# Substitutions in a nanobody against a HipA N-terminal subdomain 1 protein

The target is a bacterial HipA N-terminal subdomain 1 domain-containing protein.

Target sequence: MTDDSFTPRSAHVCVNHQKAGILTELKRGYHYQFLYLPDYEGSSISLTMPVRSEPYIYDRFPPFFDGLLPEGNHLEALLRQAKLDRDDYFGQLIAVGKDMVGAVSVEGISSWTDV

Starting nanobody, numbered sequentially along the chain: QWQLVESGGGLVQAGGSLRLSCTASGFTFSDYLFGWYRQTAGNEREWVAFITPNGVTVYADSVKGRFTISRDNAKNTVYLQMNSLKPEDTAVYYCAAARLEDVTDWSGKGMYWGQGTPVTVSS

Predicted starting complex, target first:
């Protein structure tokens, strides 16, 4: 029997092209953590998420990042094109993360990464 | 029983390279974050690098561009490739592990620790 455990998915979150922290999906679809890098001295990712040393913990997809996701027709196009589930918010974020308008971007380890 | 065993330390000339290894035994879970810390005599342990379960890497500014952390989940082994070594890199290097949800900051509180492997960089 294959192991049903979920491997956490992490991504870099950048502010103005500077790595600011790590967003992690700890449990599929419902436990998330954001942790600023220890030497980060740039702007916060959001006024509601000031820079601090302890993590931010959510029992749902974090509201700030949820606000970055596409909606309506753009969401429908993304889901078809990238073959993503509607409830895979982390996957959606990674799919749009490099092309976001504004100061914040998100970079995963998918086939689109430089790794 | 959980164990972390470091190896690969030694004496090297400035500008040289070393590769440290850390083998984890007694746990097989892919949800662990691994890190390297170092300590010089009379100082607190200093964070060097982390690697997340899915391979996202984070480095202290003092080692960026010179050190590379990597992991092999099939072998439960973490590596630290140290290039362009400087005398100030001289320290005992420690491997550490925790579940990501147990990390409360970068101090290493609540992590499992290895015994350390000494590295000396001569001028």
């Amino acid at each position: 029997m294959t192991d049903d455990s979920f491997t956490p998915r992490s991504a870099h979150v950048c502010v103005n092209h500077q790595k600011a922290g790590i967003l992690t999906e700890l449990k599929r679809g419902y436990h998330y953590q954001f942790l600023y890098l220890p030497d980060y001295e740039g702007s916060s990712i959001s006024l509601t998420m000031p820079v601090r040393s302890e993590p931010y913990i959510y029992d749902r997809f974090p509201p700030f990042f949820d606000g970055l996701l596409p909606e309506g027709n753009h969401l429908e196009a993304l889901l078809r094109q990238a073959k993503l589930d509607r409830d895979d918010y982390f996957g959606q974020l990674i799919a749009v993360g490099k092309d976001m308008v504004g100061a914040v971007s998100v970079e995963g380890i998918s086939s689109w990464t430089d790794v | 029983q959980w164990q972390l065993v470091e190896s690969g330390g030694g004496l090297v000339q400035a500008g040289g390279s070393l590769r440290l290894s850390c083998t984890a035994s007694g746990f097989t879970f892919s949800d662990y974050l691994f890190g390297w810390y170092r300590q010089t005599a009379g100082n607190e342990r200093e964070w060097v690098a982390f690697i997340t379960p899915n391979g996202v890497t984070v480095y202290a500014d003092s080692v960026k561009g010179r050190f590379t952390i990597s992991r092999d989940n099939a072998k439960n082994t973490v590596y630290l490739q140290m290039n362009s070594l400087k005398p100030e890199d001289t320290a005992v290097y420690y491997c550490a592990a925790a579940r990501l949800e147990d990390v409360t900051d970068w101090s290493g509180k609540g992590m499992y620790w290895g015994q350390g492997t000494p590295v000396t960089v001569s001028s």

None of these binders has been made or assayed; all structures and binding effects are predictions.

## P53Y

The first mutant replaces Pro53, in the binder's CDR2, with tyrosine. The starting design cannot be placed reliably on the target, so the proline has no known partners. The predicted binding verdict on P53Y: worsened. The mutant has no trustworthy pose either, leaving no contacts to explain the drop.

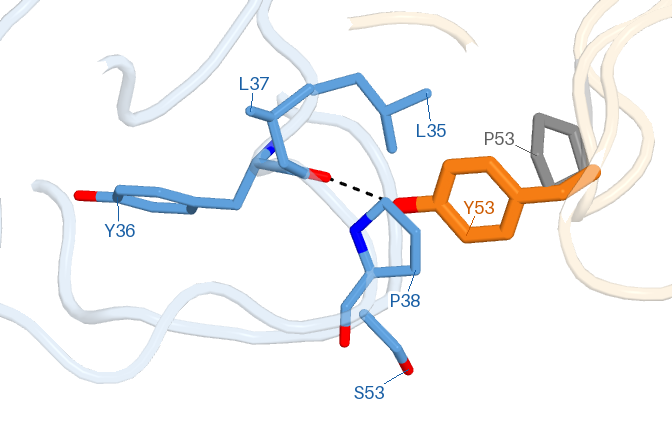
P53Y, with the old binder laid onto the new pose, the old side chain gray, the new one orange and target residues Leu35 to Pro38 and Ser53 blue. These views use one predicted model apiece and draw its polar contacts as dashes; the text follows the consensus of the predictions, so the two can differ.

## P53A

The same proline now becomes alanine. Swapping in P53A is expected to leave a weaker binder. Placement remains uncertain, but since both a large and a small replacement lose ground, proline's restraint on the loop backbone may be what matters.

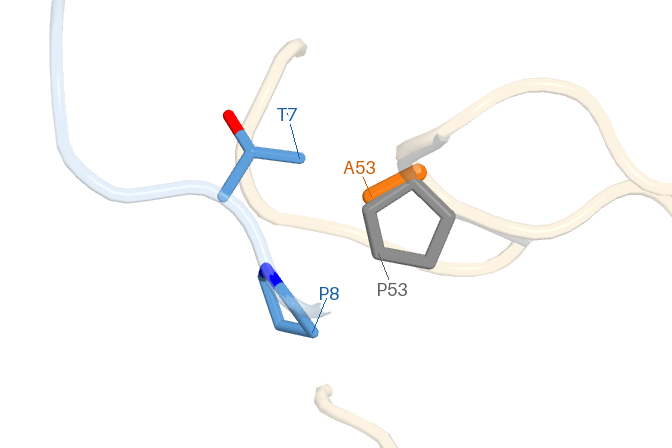
P53A beside target Thr7 and Pro8.

## E101N

In CDR3, Glu101, also without assignable partners, becomes asparagine. This change decreases the nanobody's computed affinity. Removing the charge yields no dependable pose, so the cause is unclear, and the starting sequence remains the working design.

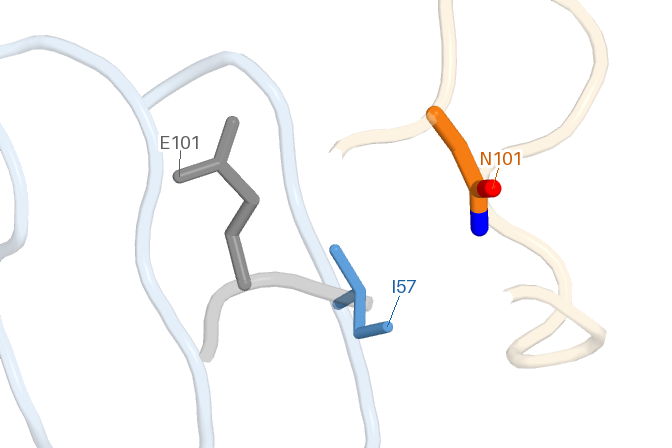
E101N with target Ile57, the old binder superposed on the new pose.

## D31L

Asp31 in CDR1, whose contacts are likewise undefined, becomes leucine. Predicted affinity after D31L is greatly improved. The nanobody now takes up a credible pose, with Leu31 just grazing target Phe6, Thr7 and Pro8. Such light contact hardly accounts for the gain; shedding a carboxylate near a target stretch that includes the acidic Asp4 may contribute. This mutant becomes the working design.

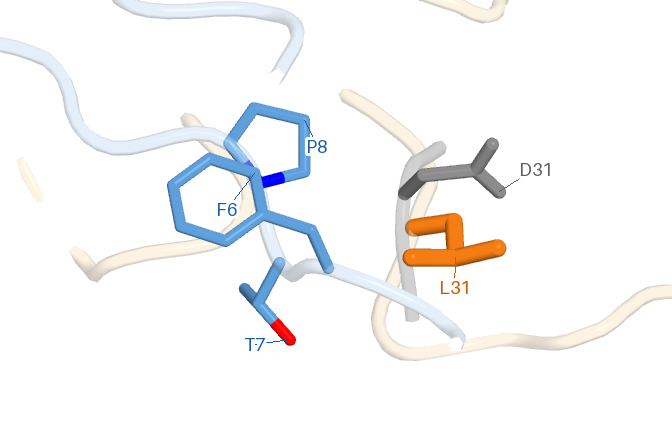
D31L next to target Phe6, Thr7 and Pro8.

## N54E

Asn54 in CDR2 lies against target Arg9, Ser10 and Ile109 and hydrogen-bonds to the Ser10 backbone. With glutamate in its place, the modelled verdict is much worse binding. No reliable pose survives, despite the positive Arg9 nearby. Glutamate is longer and cannot donate a hydrogen bond, so it probably cannot reproduce the amide's fit.

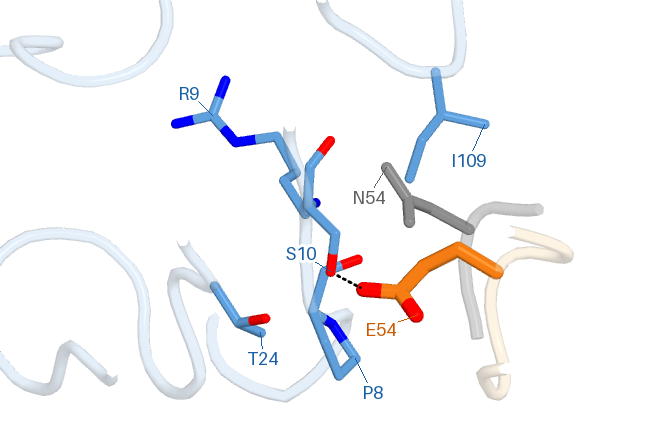
N54E among target Pro8, Arg9, Ser10, Thr24 and Ile109.

## T52G

Thr52 in CDR2, which rests on target Ser10, becomes glycine. Swapping in T52G is predicted to give a far weaker binder, and the pose becomes uncertain. Glycine removes the side chain that meets the target strand and may also loosen the loop.

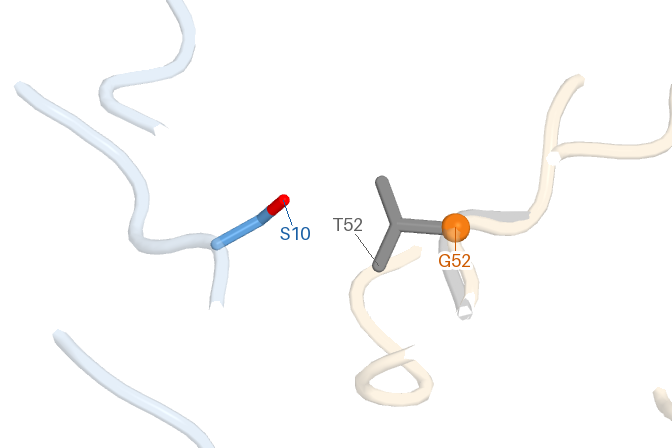
T52G at target Ser10, the mutant overlaid on the earlier pose.

## N54R and V56I

Two CDR2 positions change together: Asn54, bonded to the target's Ser10 backbone, becomes arginine, and Val56, which sits against target Ser10 and His12, becomes isoleucine. The pair sharply decreases predicted affinity, leaving no clear binding mode. Losing the asparagine could be enough, judging from N54E, so isoleucine's own effect is unknown.

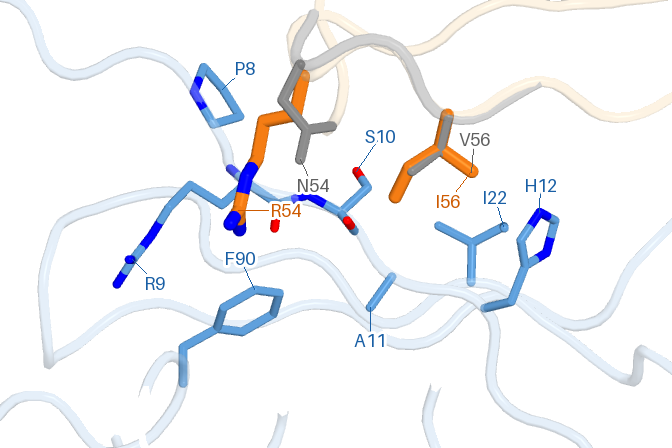
N54R and V56I on the earlier pose, with target residues including Arg9, Ser10 and His12.

## N54I

Isoleucine now replaces the binder's Asn54 in its niche by target Arg9, Ser10 and Ile109. Computed affinity after N54I is greatly reduced, and no new contacts can be trusted. Acidic, basic and hydrophobic replacements have all fared badly, which suggests that the site prefers a short amide able to bond to the target backbone.

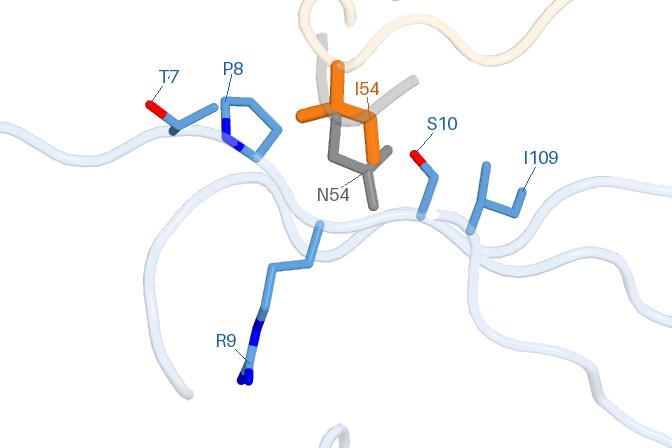
N54I with target Thr7 to Ser10 and Ile109.

## S30R

Ser30 in CDR1, which only brushes target Thr7, becomes arginine. The predicted verdict on binding: improved. Arg30 hydrogen-bonds to target Thr7 and to the backbone of Asp4. Its length probably brings donors within reach of groups that serine cannot engage, and its charge may suit this acidic end of the target, though no salt bridge is seen. S30R joins D31L in the working design.

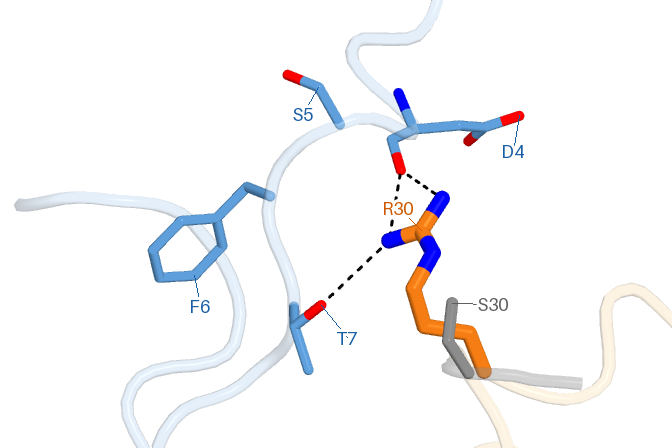
S30R alongside target Asp4, Ser5, Phe6 and Thr7.

## L100K

Leu100 in CDR3 leans on target Thr24, while its backbone hydrogen-bonds to target Gln33. Swapping in lysine is expected to weaken binding severely. The mutant has no convincing pose. Lysine could in principle keep the backbone bond, so the likelier trouble is a charge placed where a branched hydrocarbon was packed.

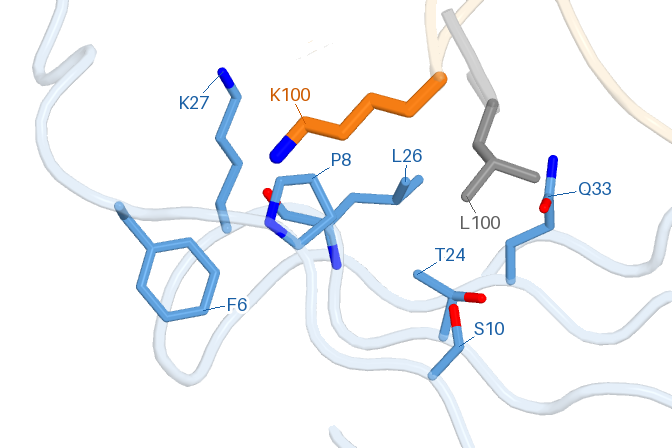
L100K overlaid on the earlier pose, with target residues including Thr24, Leu26 and Gln33.

## F50W and T52Q

In CDR2, Phe50, in glancing contact with target Ile22, becomes tryptophan, and Thr52, against target Ser10, becomes glutamine. Together these changes greatly decrease modelled affinity, and the nanobody loses its defined position. Both side chains grow, so crowding is plausible, but their effects cannot be separated.

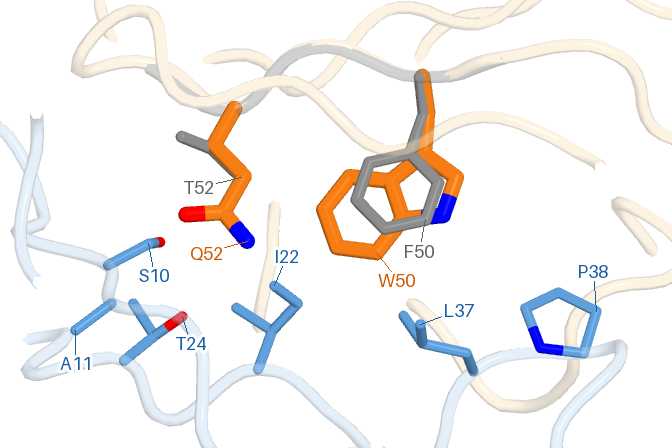
F50W and T52Q on the earlier pose, with target residues including Ser10, Ile22 and Leu37.

## T52D

The binder's Thr52 changes alone, presenting aspartate to target Ser10. Predicted affinity after T52D is much reduced, with no dependable pose. Taken with the glycine and glutamine mutants, this suggests that threonine's compact, neutral, branched side chain fits the spot closely.

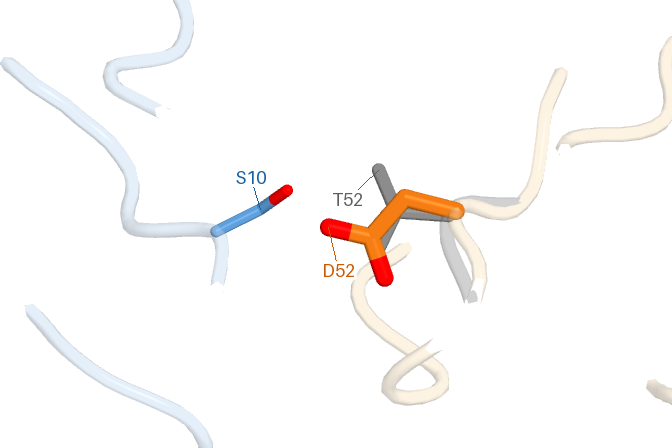
T52D facing target Ser10, superposed on the earlier pose.

## T104N and W106Y

In CDR3, Thr104 becomes asparagine and Trp106 becomes tyrosine. The threonine skims target Ser53, Glu54 and Pro55; the tryptophan lies across target Leu35, Leu37 and Pro38 and hydrogen-bonds to the Tyr36 backbone. The computed verdict is far worse binding, with no secure placement. Trp106 has more contacts to lose and is the likelier cause, though this pair does not isolate it.

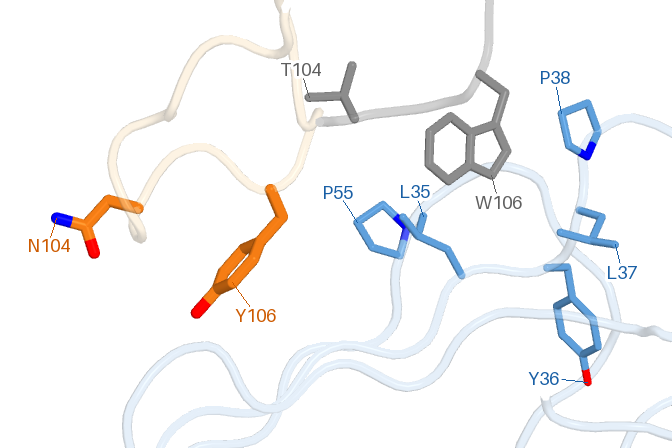
T104N and W106Y on the earlier pose, with target Leu35 to Pro38 and Pro55.

## W106S

Here only the binder's Trp106, which covers the target's Leu35 to Pro38 stretch, is replaced. Swapping in serine is predicted to leave a much weaker binder, again without a settled pose. Serine is presumably too small either to cover that hydrophobic patch or to reach the target's Tyr36 backbone, whereas the indole does both.

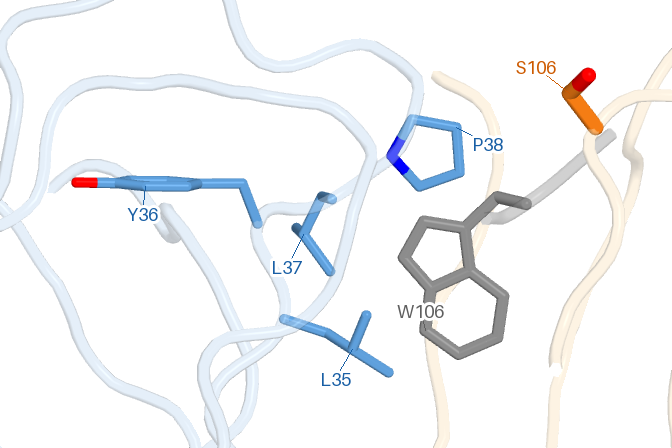
W106S over target Leu35 to Pro38, laid onto the earlier pose.

## L31I and W106V

Leu31 in CDR1, which in the working design now rests against target Asp4, becomes isoleucine, while Trp106 gives way to valine over target Leu35, Leu37 and Pro38. The double change strongly decreases expected affinity, and the interface is no longer defined. Valine lacks the indole's breadth and hydrogen-bond donor, which could explain the loss; the part played by Ile31 is unresolved.

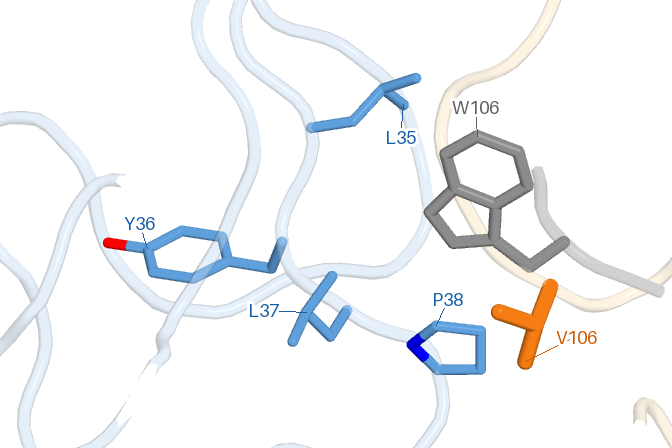
W106V on the earlier pose, with target Leu35 to Pro38.

## L100T and W106I

Within CDR3, Leu100, on target Thr24, becomes threonine, and Trp106, on the target's Leu35 to Pro38 patch, becomes isoleucine. Modelled affinity afterwards is greatly reduced, and no reliable contacts remain. Either substitution could be responsible, since both put shorter, beta-branched side chains at packing positions.

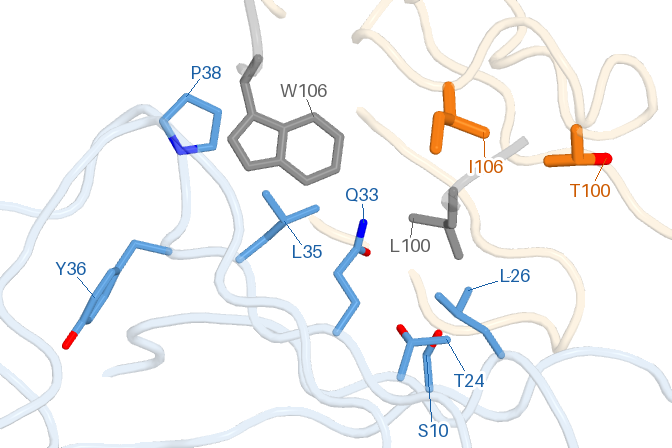
L100T and W106I on the earlier pose, with target residues including Thr24, Gln33, Leu35 and Pro38.

## V58H and T104V

Val58 in CDR2, nestled against target Ile22 and Leu37, becomes histidine, and Thr104 in CDR3, at the fringe of target Ser53, Glu54 and Pro55, becomes valine. The predicted binding verdict for the pair: improved.

His58 gives up target Ile22 but keeps Leu37, adds packing against His12 and Lys19, and hydrogen-bonds to Asp39. Val104 touches the same residues as threonine, just as lightly. Elsewhere, binder Glu101 now meets target Leu26, and binder Val103 meets target Leu35. An imidazole that both packs and hydrogen-bonds seems well suited to this mixed surface, but Val104 might help by adjusting CDR3, and neither is tested alone. Both are carried forward.

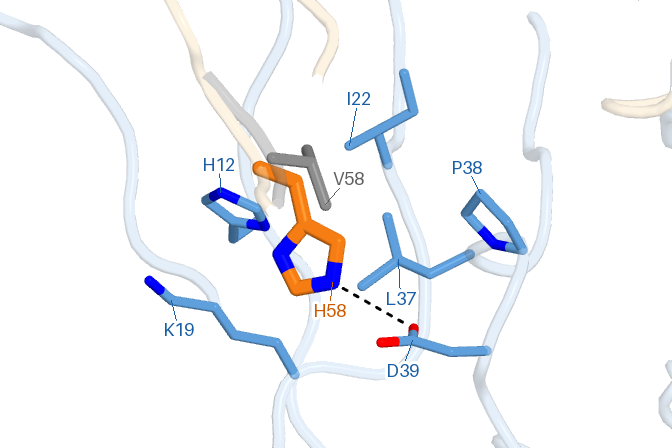
V58H among target His12, Lys19, Ile22, Leu37, Pro38 and Asp39.

## S30R, D31L, V58H and T104V together

The best design carries these four substitutions. It is predicted to bind far better than the starting nanobody, with a confidently modelled interface.

Final sequence: QWQLVESGGGLVQAGGSLRLSCTASGFTFRLYLFGWYRQTAGNEREWVAFITPNGVTHYADSVKGRFTISRDNAKNTVYLQMNSLKPEDTAVYYCAAARLEDVVDWSGKGMYWGQGTPVTVSS

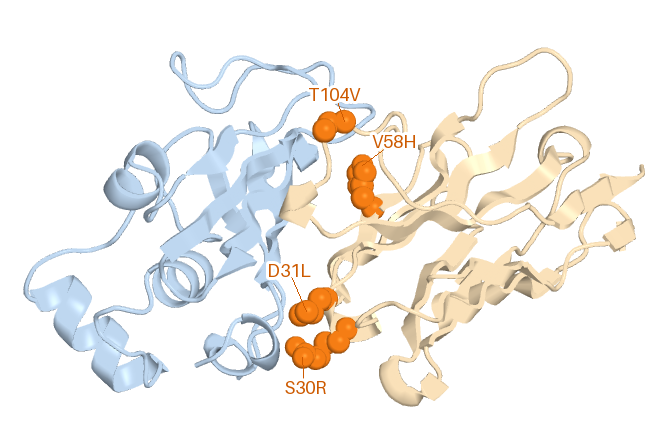
The whole final complex, with the target pale blue, the binder pale orange and side chains that differ from the start as orange spheres.

## What this target wants from a binder

The predictions favor a CDR2 fitted closely to the target strand around Ser10, with a compact threonine at binder position 52, proline at 53 and a backbone-bonding asparagine at 54. In CDR3 they favor leucine at 100 against target Thr24, and tryptophan at 106, covering target Leu35 and Pro38 while bonding to the Tyr36 backbone.

Around that core, predicted binding benefits from leucine rather than aspartate at binder position 31, and from arginine's long reach at 30 towards target Asp4 and Thr7. Histidine at 58, bonding to target Asp39, is favored in company with valine at 104.

The predictions argue against charge at binder positions 52, 54 and 100, stripping away the side chain at 52, a hydrophobic replacement at 54, enlarging 50 and 52 together, and shrinking Trp106.